Client: How does a small helix hold on to a surface that mixes positively charged arginines, small hydroxyl side chains, exposed backbone and a few leucines? That is the problem at this site on a bacterial heme-binding protein.

The target is: MPALKGVLMFETTSISLSEAIKARDAIVNAMTSADSPGALAITDSNGIEVLCMRQNGAPARMLGRARAKAYTAARLGIDTVVFRDDFVKASSRSLGDWGDPKLTTLQGGLVIKSKTNHVIGGIAMSGNSTMRDQALASIGLQALEV

The starting minibinder is: MLIMRIKIKAKNKSEAGLAKEEDGEEVLDKVDKAVNSSPDPKYKLYEVEVDATFDDEKNEEGYYIVTLDVYLVPKEN

The predicted pose of the binder on its target:
């Protein structure tokens, strides 16, 4: 490896599939009969899906919604509720001003951060209230050992 | 087929964009639940879509108008 003063390449870190499975399982185990069937998306640090799930009976649109929320959290490195409140609402700019049509302001997308505070992915549930969806995604985050 | 049209006033583009997305999704979820709760079996043949838009210019009263058009669309085979 060259001992160079400039960097030739760099590495990025993303959540592993095994950790994504832990988060998915924690969320499913926390759901009760009071919850509606939902959808889950977990992405890598670039917003590319690592694991997606749609529960039986969940409308197909819930998966698209979960994907958009997880993508946004990963790409921006901030929870979607923060993006909505502190960037979009506070700036008086439209969502389109951020230049990425895949972004969403819907609450429920959470950033996955490593123990060293690096963004390694995004996670979201959809199918219930936005507060419940975010709470479920948070349970998934709490199960991670990253 | 169009089954409902909702208009929302917003004082700036940020509020219009938020209403387009958030109120659009809320309306979609509420109408979808109502359609799926209906005892009439014909509604099992349809899914709900919402088209949410707003114009770049304010109306005569000084508001951006967000339009939510709610459709019943036949399910794909």
């Amino acid at each position: 490896m060259p001992a160079l003063k400039g960097v030739l390449m760099f590495e990025t870190t993303s959540i592993s599939l095994s950790e994504a499975i832990k988060a998915r399982d924690a969320i499913v185990n926390a759901m009760t009969s009071a919850d509606s069937p939902g959808a889950l998306a977990i992405t890598d640090s670039n917003g590319i899906e690592v694991l997606c799930m749609r529960q039986n009976g969940a409308p197909a649109r819930m998966l698209g919604r979960a994907r958009a929320k997880a993508y946004t959290a990963a790409r921006l490195g901030i929870d979607t509720v923060v993006f909505r409140d502190d960037f979009v609402k506070a700036s008086s700019r439209s969502l389109g001003d951020w230049g990425d049509p895949k972004l969403t302001t819907l609450q429920g997308g959470l950033v996955i951060k490593s123990k060293t505070n690096h963004v390694i992915g995004g996670i979201a549930m959809s199918g219930n209230s936005t507060m419940r969806d975010q709470a479920l995604a948070s349970i998934g985050l709490q199960a991670l050992e990253v | 087929m169009l089954i409902m049209r909702i208009k929302i006033k917003a004082k700036n583009k940020s509020e219009a964009g938020l209403a387009k997305e958030e109120d659009g999704e809320e309306v979609l979820d509420k109408v979808d639940k109502a359609v799926n709760s209906s005892p009439d079996p014909k509604y099992k043949l349809y899914e709900v879509e919402v088209d949410a838009t707003f114009d770049d210019e304010k109306n005569e009263e000084g508001y951006y108008i967000v339009t939510l058009d709610v459709y019943l669309v036949p399910k794909e085979n």

Consultant: It has to match charge, hydrogen bonding and shape at once. The starting binder uses its first helix: E22, E25, D29 and D32 form salt bridges with target arginines, S14 and E21 make hydrogen bonds, and L18 and L28 supply nonpolar contact. All structures and outcomes here are computed predictions, unconfirmed by experiment.

Client: What does E to N at binder position 25 do?

Consultant: It is predicted to be helpful, and this candidate becomes the parent sequence, the one that further substitutions are made on and compared with. The salt bridge to target R65 becomes a hydrogen bond, while contact with R65 and L106 remains. A shorter, neutral amide may simply fit this spot better.

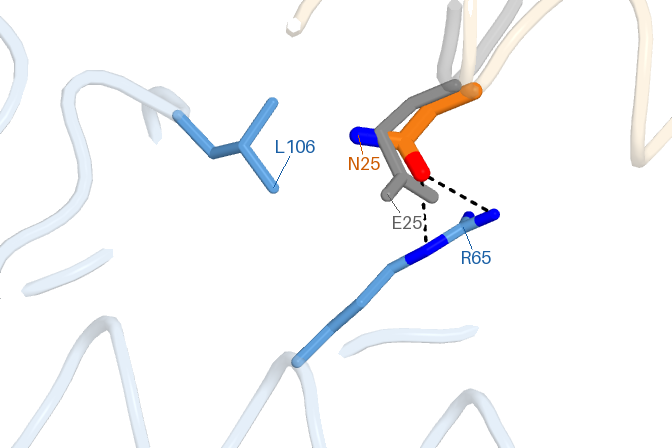
E to N at position 25, with the old side chain gray, the new one orange, and target R65 and L106 blue. Throughout, dashed lines are the polar contacts of just the one model drawn; only those that persist from model to model count as bonds in the text.

Client: And S to G at position 14?

Consultant: That looks harmless, ranking about level, so the parent keeps serine. S14 hydrogen bonds to the backbone of target V88 and K89 and rests against S92. Glycine instead makes a backbone-to-backbone hydrogen bond with target S91, which may compensate.

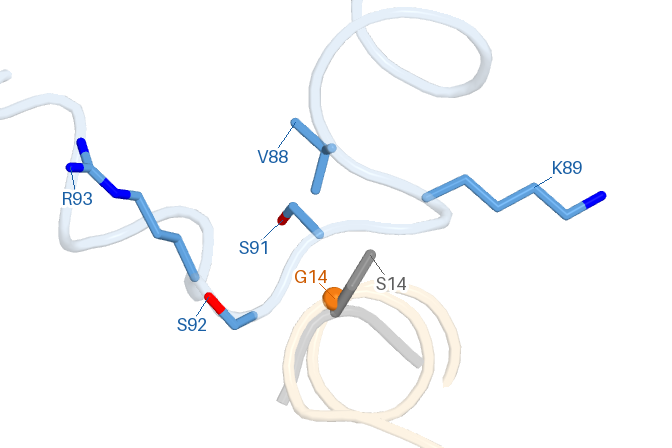
S to G at position 14, beside target V88, K89, S91 and S92.

Client: What about G to D at position 17?

Consultant: This candidate ranks higher and is carried forward. Glycine has no consistent contact, whereas aspartate hydrogen bonds to target S94 and the backbone of L95, and also lies against L95. That new attachment seems to outweigh two losses: binder S14 trades its hydrogen bond to target V88 for simple contact, and binder N25 leaves target L106.

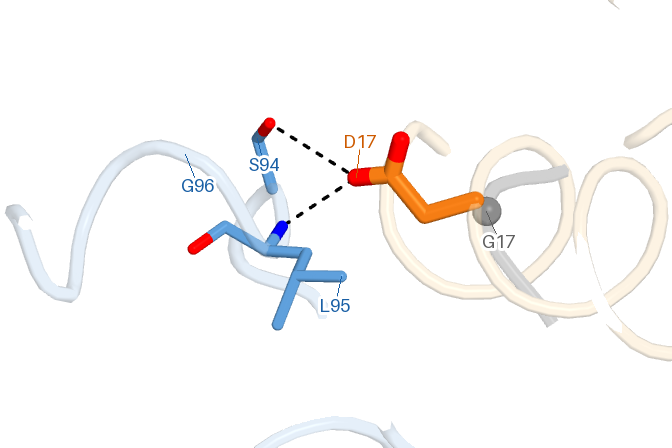
G to D at position 17, with target S94, L95 and G96.

Client: How does E to M at position 21 fare?

Consultant: It ranks lower, so glutamate stays. E21 hydrogen bonds to target T104 and T105, including the T105 backbone. Methionine touches T104 and L106, and binder N25 regains L106, but the hydrogen bonds are gone. Nonpolar contact appears to be a poor exchange beside these threonines.

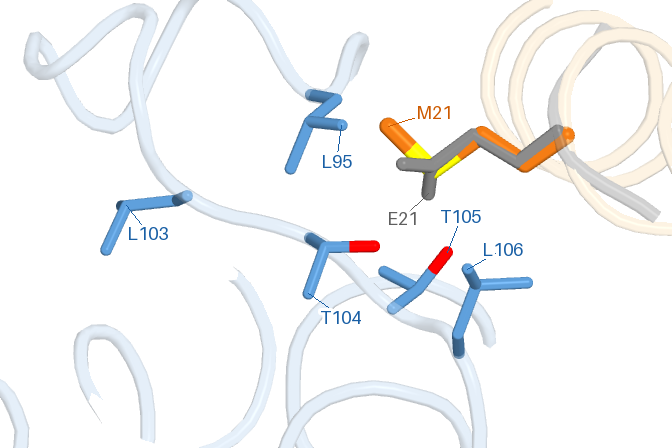
E to M at position 21, near target T104, T105 and L106.

Client: Suppose K to A at position 13 comes with N to Y at position 25?

Consultant: The pair is predicted to be very harmful. In the parent sequence, K13 lies against target S94 and N25 hydrogen bonds to target R65. The candidate has no reliable placement on the target, so there are no new contacts to interpret, and neither substitution can be blamed alone.

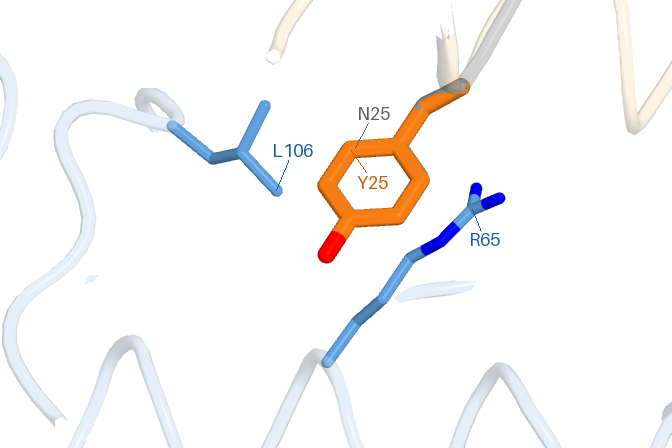
N to Y at position 25, with target R65 and L106.

Client: What happens with D to Y at position 17?

Consultant: The candidate ranks lower. Tyrosine still touches target L95 but gives up the hydrogen bonds to S94 and the L95 backbone. This suggests that aspartate contributes more than filling space.

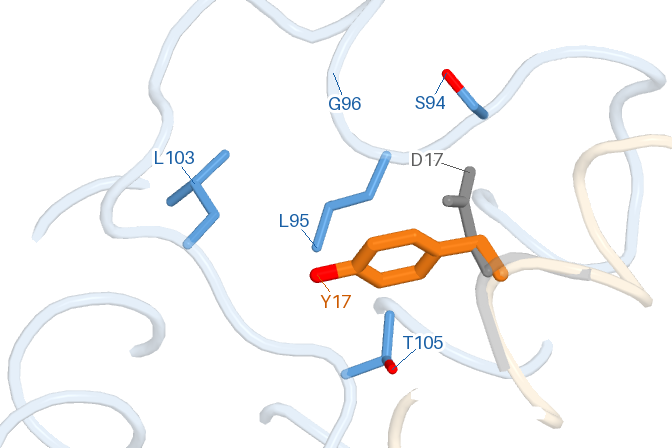
D to Y at position 17, among target S94, L95, G96, L103 and T105.

Client: And K to M at position 13 together with L to Y at position 18?

Consultant: That combination ranks far lower. The parent's K13 meets target S94, and its L18 sits against target R84 and K89, but the candidate's binding arrangement is uncertain. Tyrosine might be too bulky there, although losing the lysine could matter as well.

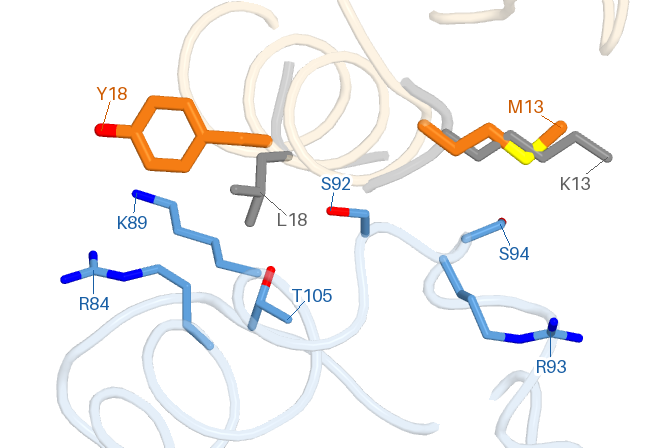
L to Y at position 18 and K to M at position 13, with target R84, K89, S94 and T105.

Client: What is the effect of D to Y at position 29?

Consultant: It is predicted to be strongly harmful. D29 forms salt bridges with both R61 and R65 of the target, and with tyrosine no dependable complex emerges. A large neutral ring probably cannot replace a carboxylate shared by two positive charges.

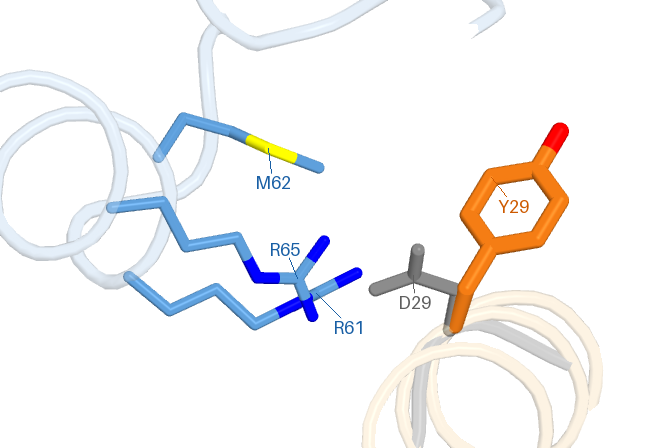
D to Y at position 29, overlaid on the parent's pose beside target R61, M62 and R65.

Client: How about N to L at position 12?

Consultant: It ranks much lower. N12 sits in the loop just before the binder's helix and touches target S92, while the leucine candidate cannot be placed with confidence. That modest contact does not explain so large a drop.

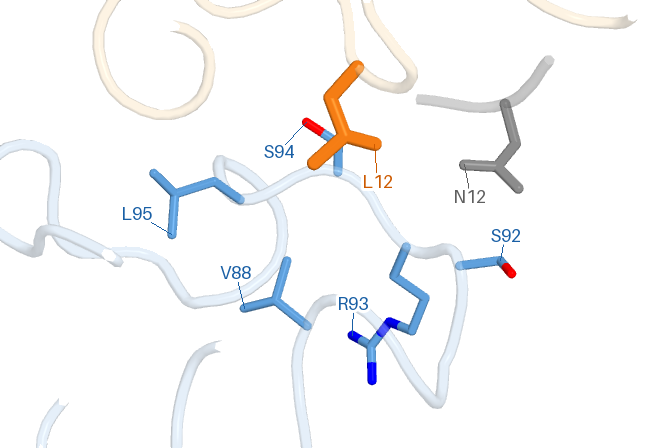
N to L at position 12, overlaid on the parent's pose near target S92, R93 and S94.

Client: What does D to H at position 29 give?

Consultant: A far lower ranking, with the bound position left unresolved. Histidine is polar but offers no negative charge to target R61 and R65. Taken with tyrosine, it points to the aspartate's salt bridges as important, though both replacements also add bulk.

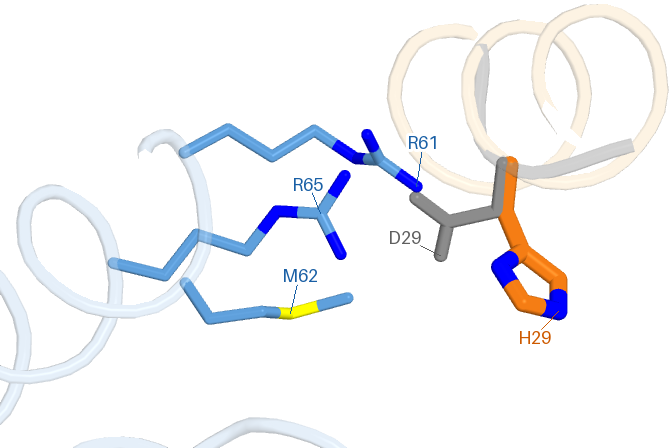
D to H at position 29, superimposed on the parent's pose with target R61, M62 and R65.

Client: And D to N at position 17?

Consultant: This is predicted to be very harmful. Asparagine is nearly the same size as aspartate, which hydrogen bonds to target S94 and L95, yet it yields no trustworthy pose. The carboxylate may be the better acceptor for that loop. Still, tyrosine also lacks the charge and costs less, a difference the contacts leave unexplained.

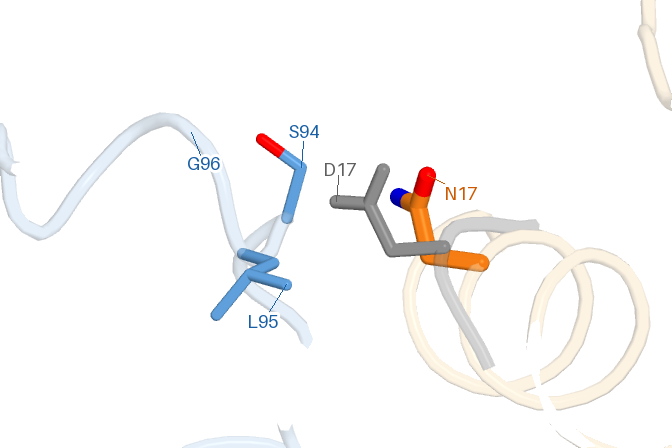
D to N at position 17, beside target S94, L95 and G96.

Client: Where does L to V at position 18 rank?

Consultant: Higher, and valine joins the parent sequence. It keeps leucine's contacts with target R84 and K89 and adds T105. The shorter, branched side chain may let the helix settle more snugly.

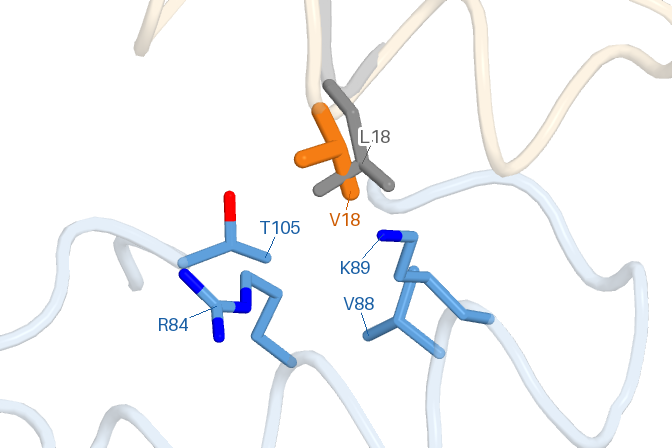
L to V at position 18, among target R84, V88, K89 and T105.

Client: What about N to Q at position 12 plus N to W at position 25?

Consultant: Together they rank far lower. In this parent, N12 only grazes target S92, while N25 hydrogen bonds to target R65. The candidate has no clear docking position. Both candidates with an aromatic residue at 25 fare badly, which hints at crowding, but each carries a second substitution that could be responsible.

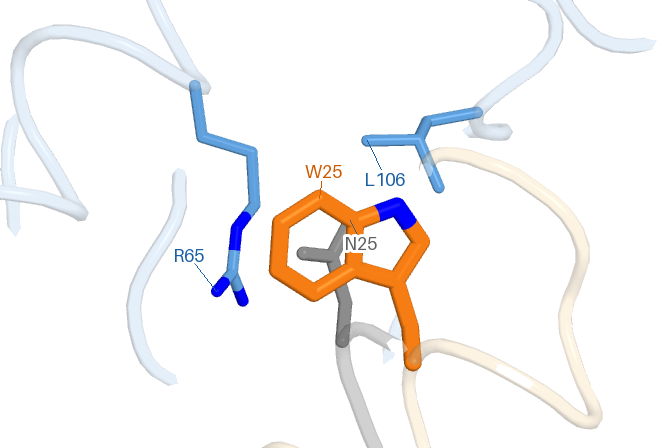
N to W at position 25, overlaid on the parent's pose with target R65 and L106.

Client: And E to I at position 15 with V to M at position 18?

Consultant: The prediction is that they are very harmful. Binder E15 brushes target K89, and V18 nestles against target R84, K89 and T105. The new complex is too uncertain to read. A longer side chain at 18 could spoil the fit, but so could losing an acid near the lysine.

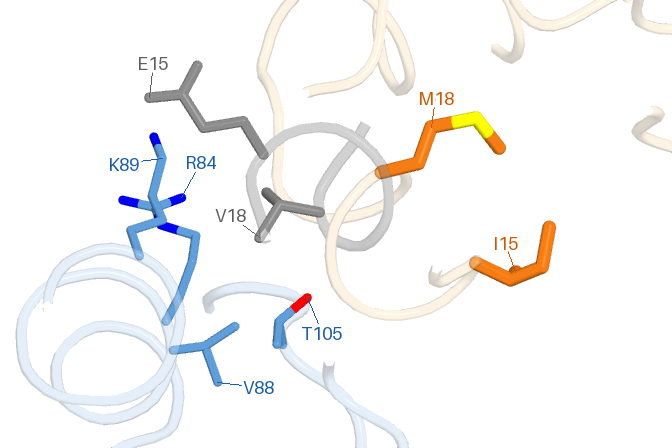
V to M at position 18 and E to I at position 15, superimposed on the parent's pose near target R84, V88, K89 and T105.

Client: What comes of E to Y at position 22 with F to Y at position 54?

Consultant: The pair is predicted to be helpful, and both enter the parent sequence. E22 offers only a salt bridge to target R84. Y22 hydrogen bonds to R84 and to the backbone of T105 and Q107, and lies against R84, T105 and L106. In a binder loop, position 54 goes from no lasting contact to skimming target S94. Binder V18, meanwhile, loses target K89. The contacts suggest a larger role for Y22, but this candidate cannot separate the two.

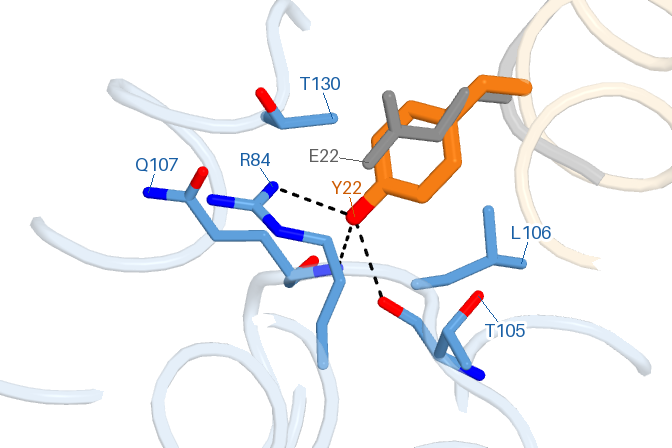
E to Y at position 22, with target R84, T105, L106 and Q107.

Client: How does L to Q at position 28 compare?

Consultant: It ranks much lower, with no well-defined placement. L28 leans on target R61, and arginine has a hydrocarbon stretch that suits a nonpolar neighbor. Glutamine may serve that role poorly, or it may disturb the binder's own packing.

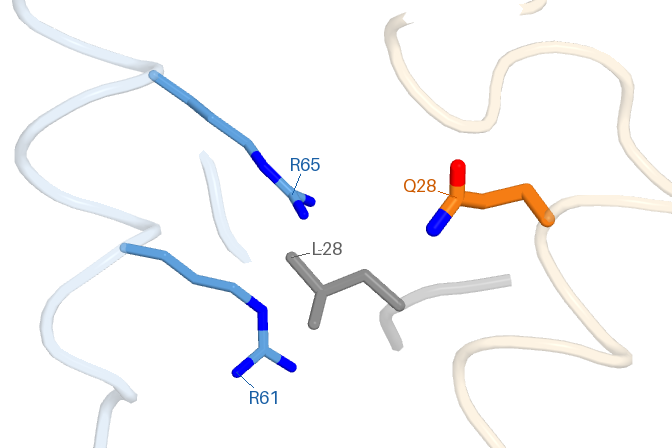
L to Q at position 28, overlaid on the parent's pose beside target R61 and R65.

Client: And Y to D at position 22?

Consultant: That substitution is predicted to be harmful, so tyrosine stays. Aspartate restores a salt bridge to target R84 but loses the ring's contacts and the backbone hydrogen bonds. Binder S14, V18 and N25 pick up target R93, K89 and L106 respectively, without making up the difference. Since Y54 is unchanged, this supports a contribution from Y22 itself.

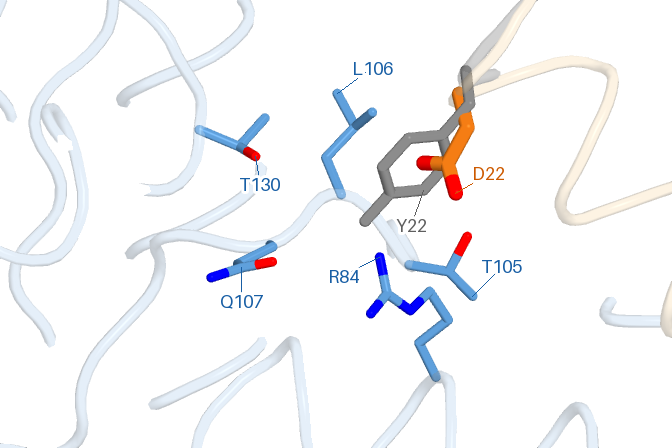
Y to D at position 22, with target R84, T105, L106 and Q107.

Client: Which candidate ranks highest overall?

Consultant: The one combining G to D at position 17, L to V at 18, E to Y at 22, E to N at 25 and F to Y at 54. It ranks far higher than the start, and its interface is predicted with confidence.

Its sequence is: MLIMRIKIKAKNKSEADVAKEYDGNEVLDKVDKAVNSSPDPKYKLYEVEVDATYDDEKNEEGYYIVTLDVYLVPKEN

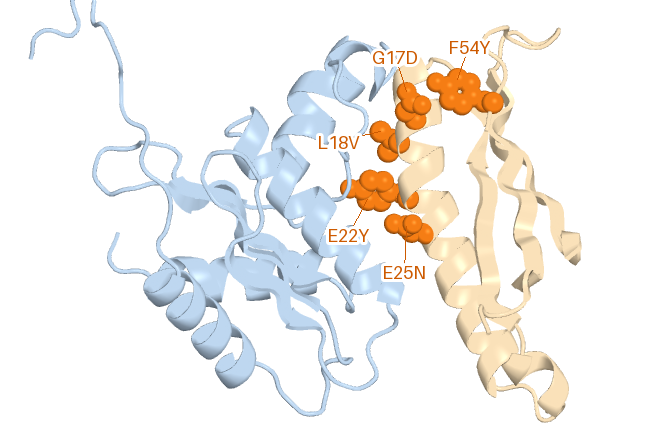
The whole final complex, with the target pale blue, the binder pale orange, and side chains that differ from the start as orange spheres.

Client: So what does this target want from a binder?

Consultant: The predictions favor one helix face with acids in particular places: D29 for target R61 and R65, D17 for target S94 and the L95 backbone, and E21 for target T104 and T105. Binder D32 also pairs with target R61, though no candidate tests it.

Not every arginine contact calls for an acid, however. The favored binder meets target R65 with a small amide at 25, and R61 with leucine at 28. It meets R84 with a tyrosine at 22 that also reaches the target's loop backbone. Compact valine is preferred at binder position 18, while position 14 tolerates glycine.

The predictions argue against removing the carboxylates at binder positions 17, 21 and 29, and against leucine at 12, aspartate at 22 or glutamine at 28. Larger side chains at 18 and aromatic rings at 25 also look risky, although that evidence comes only from paired substitutions.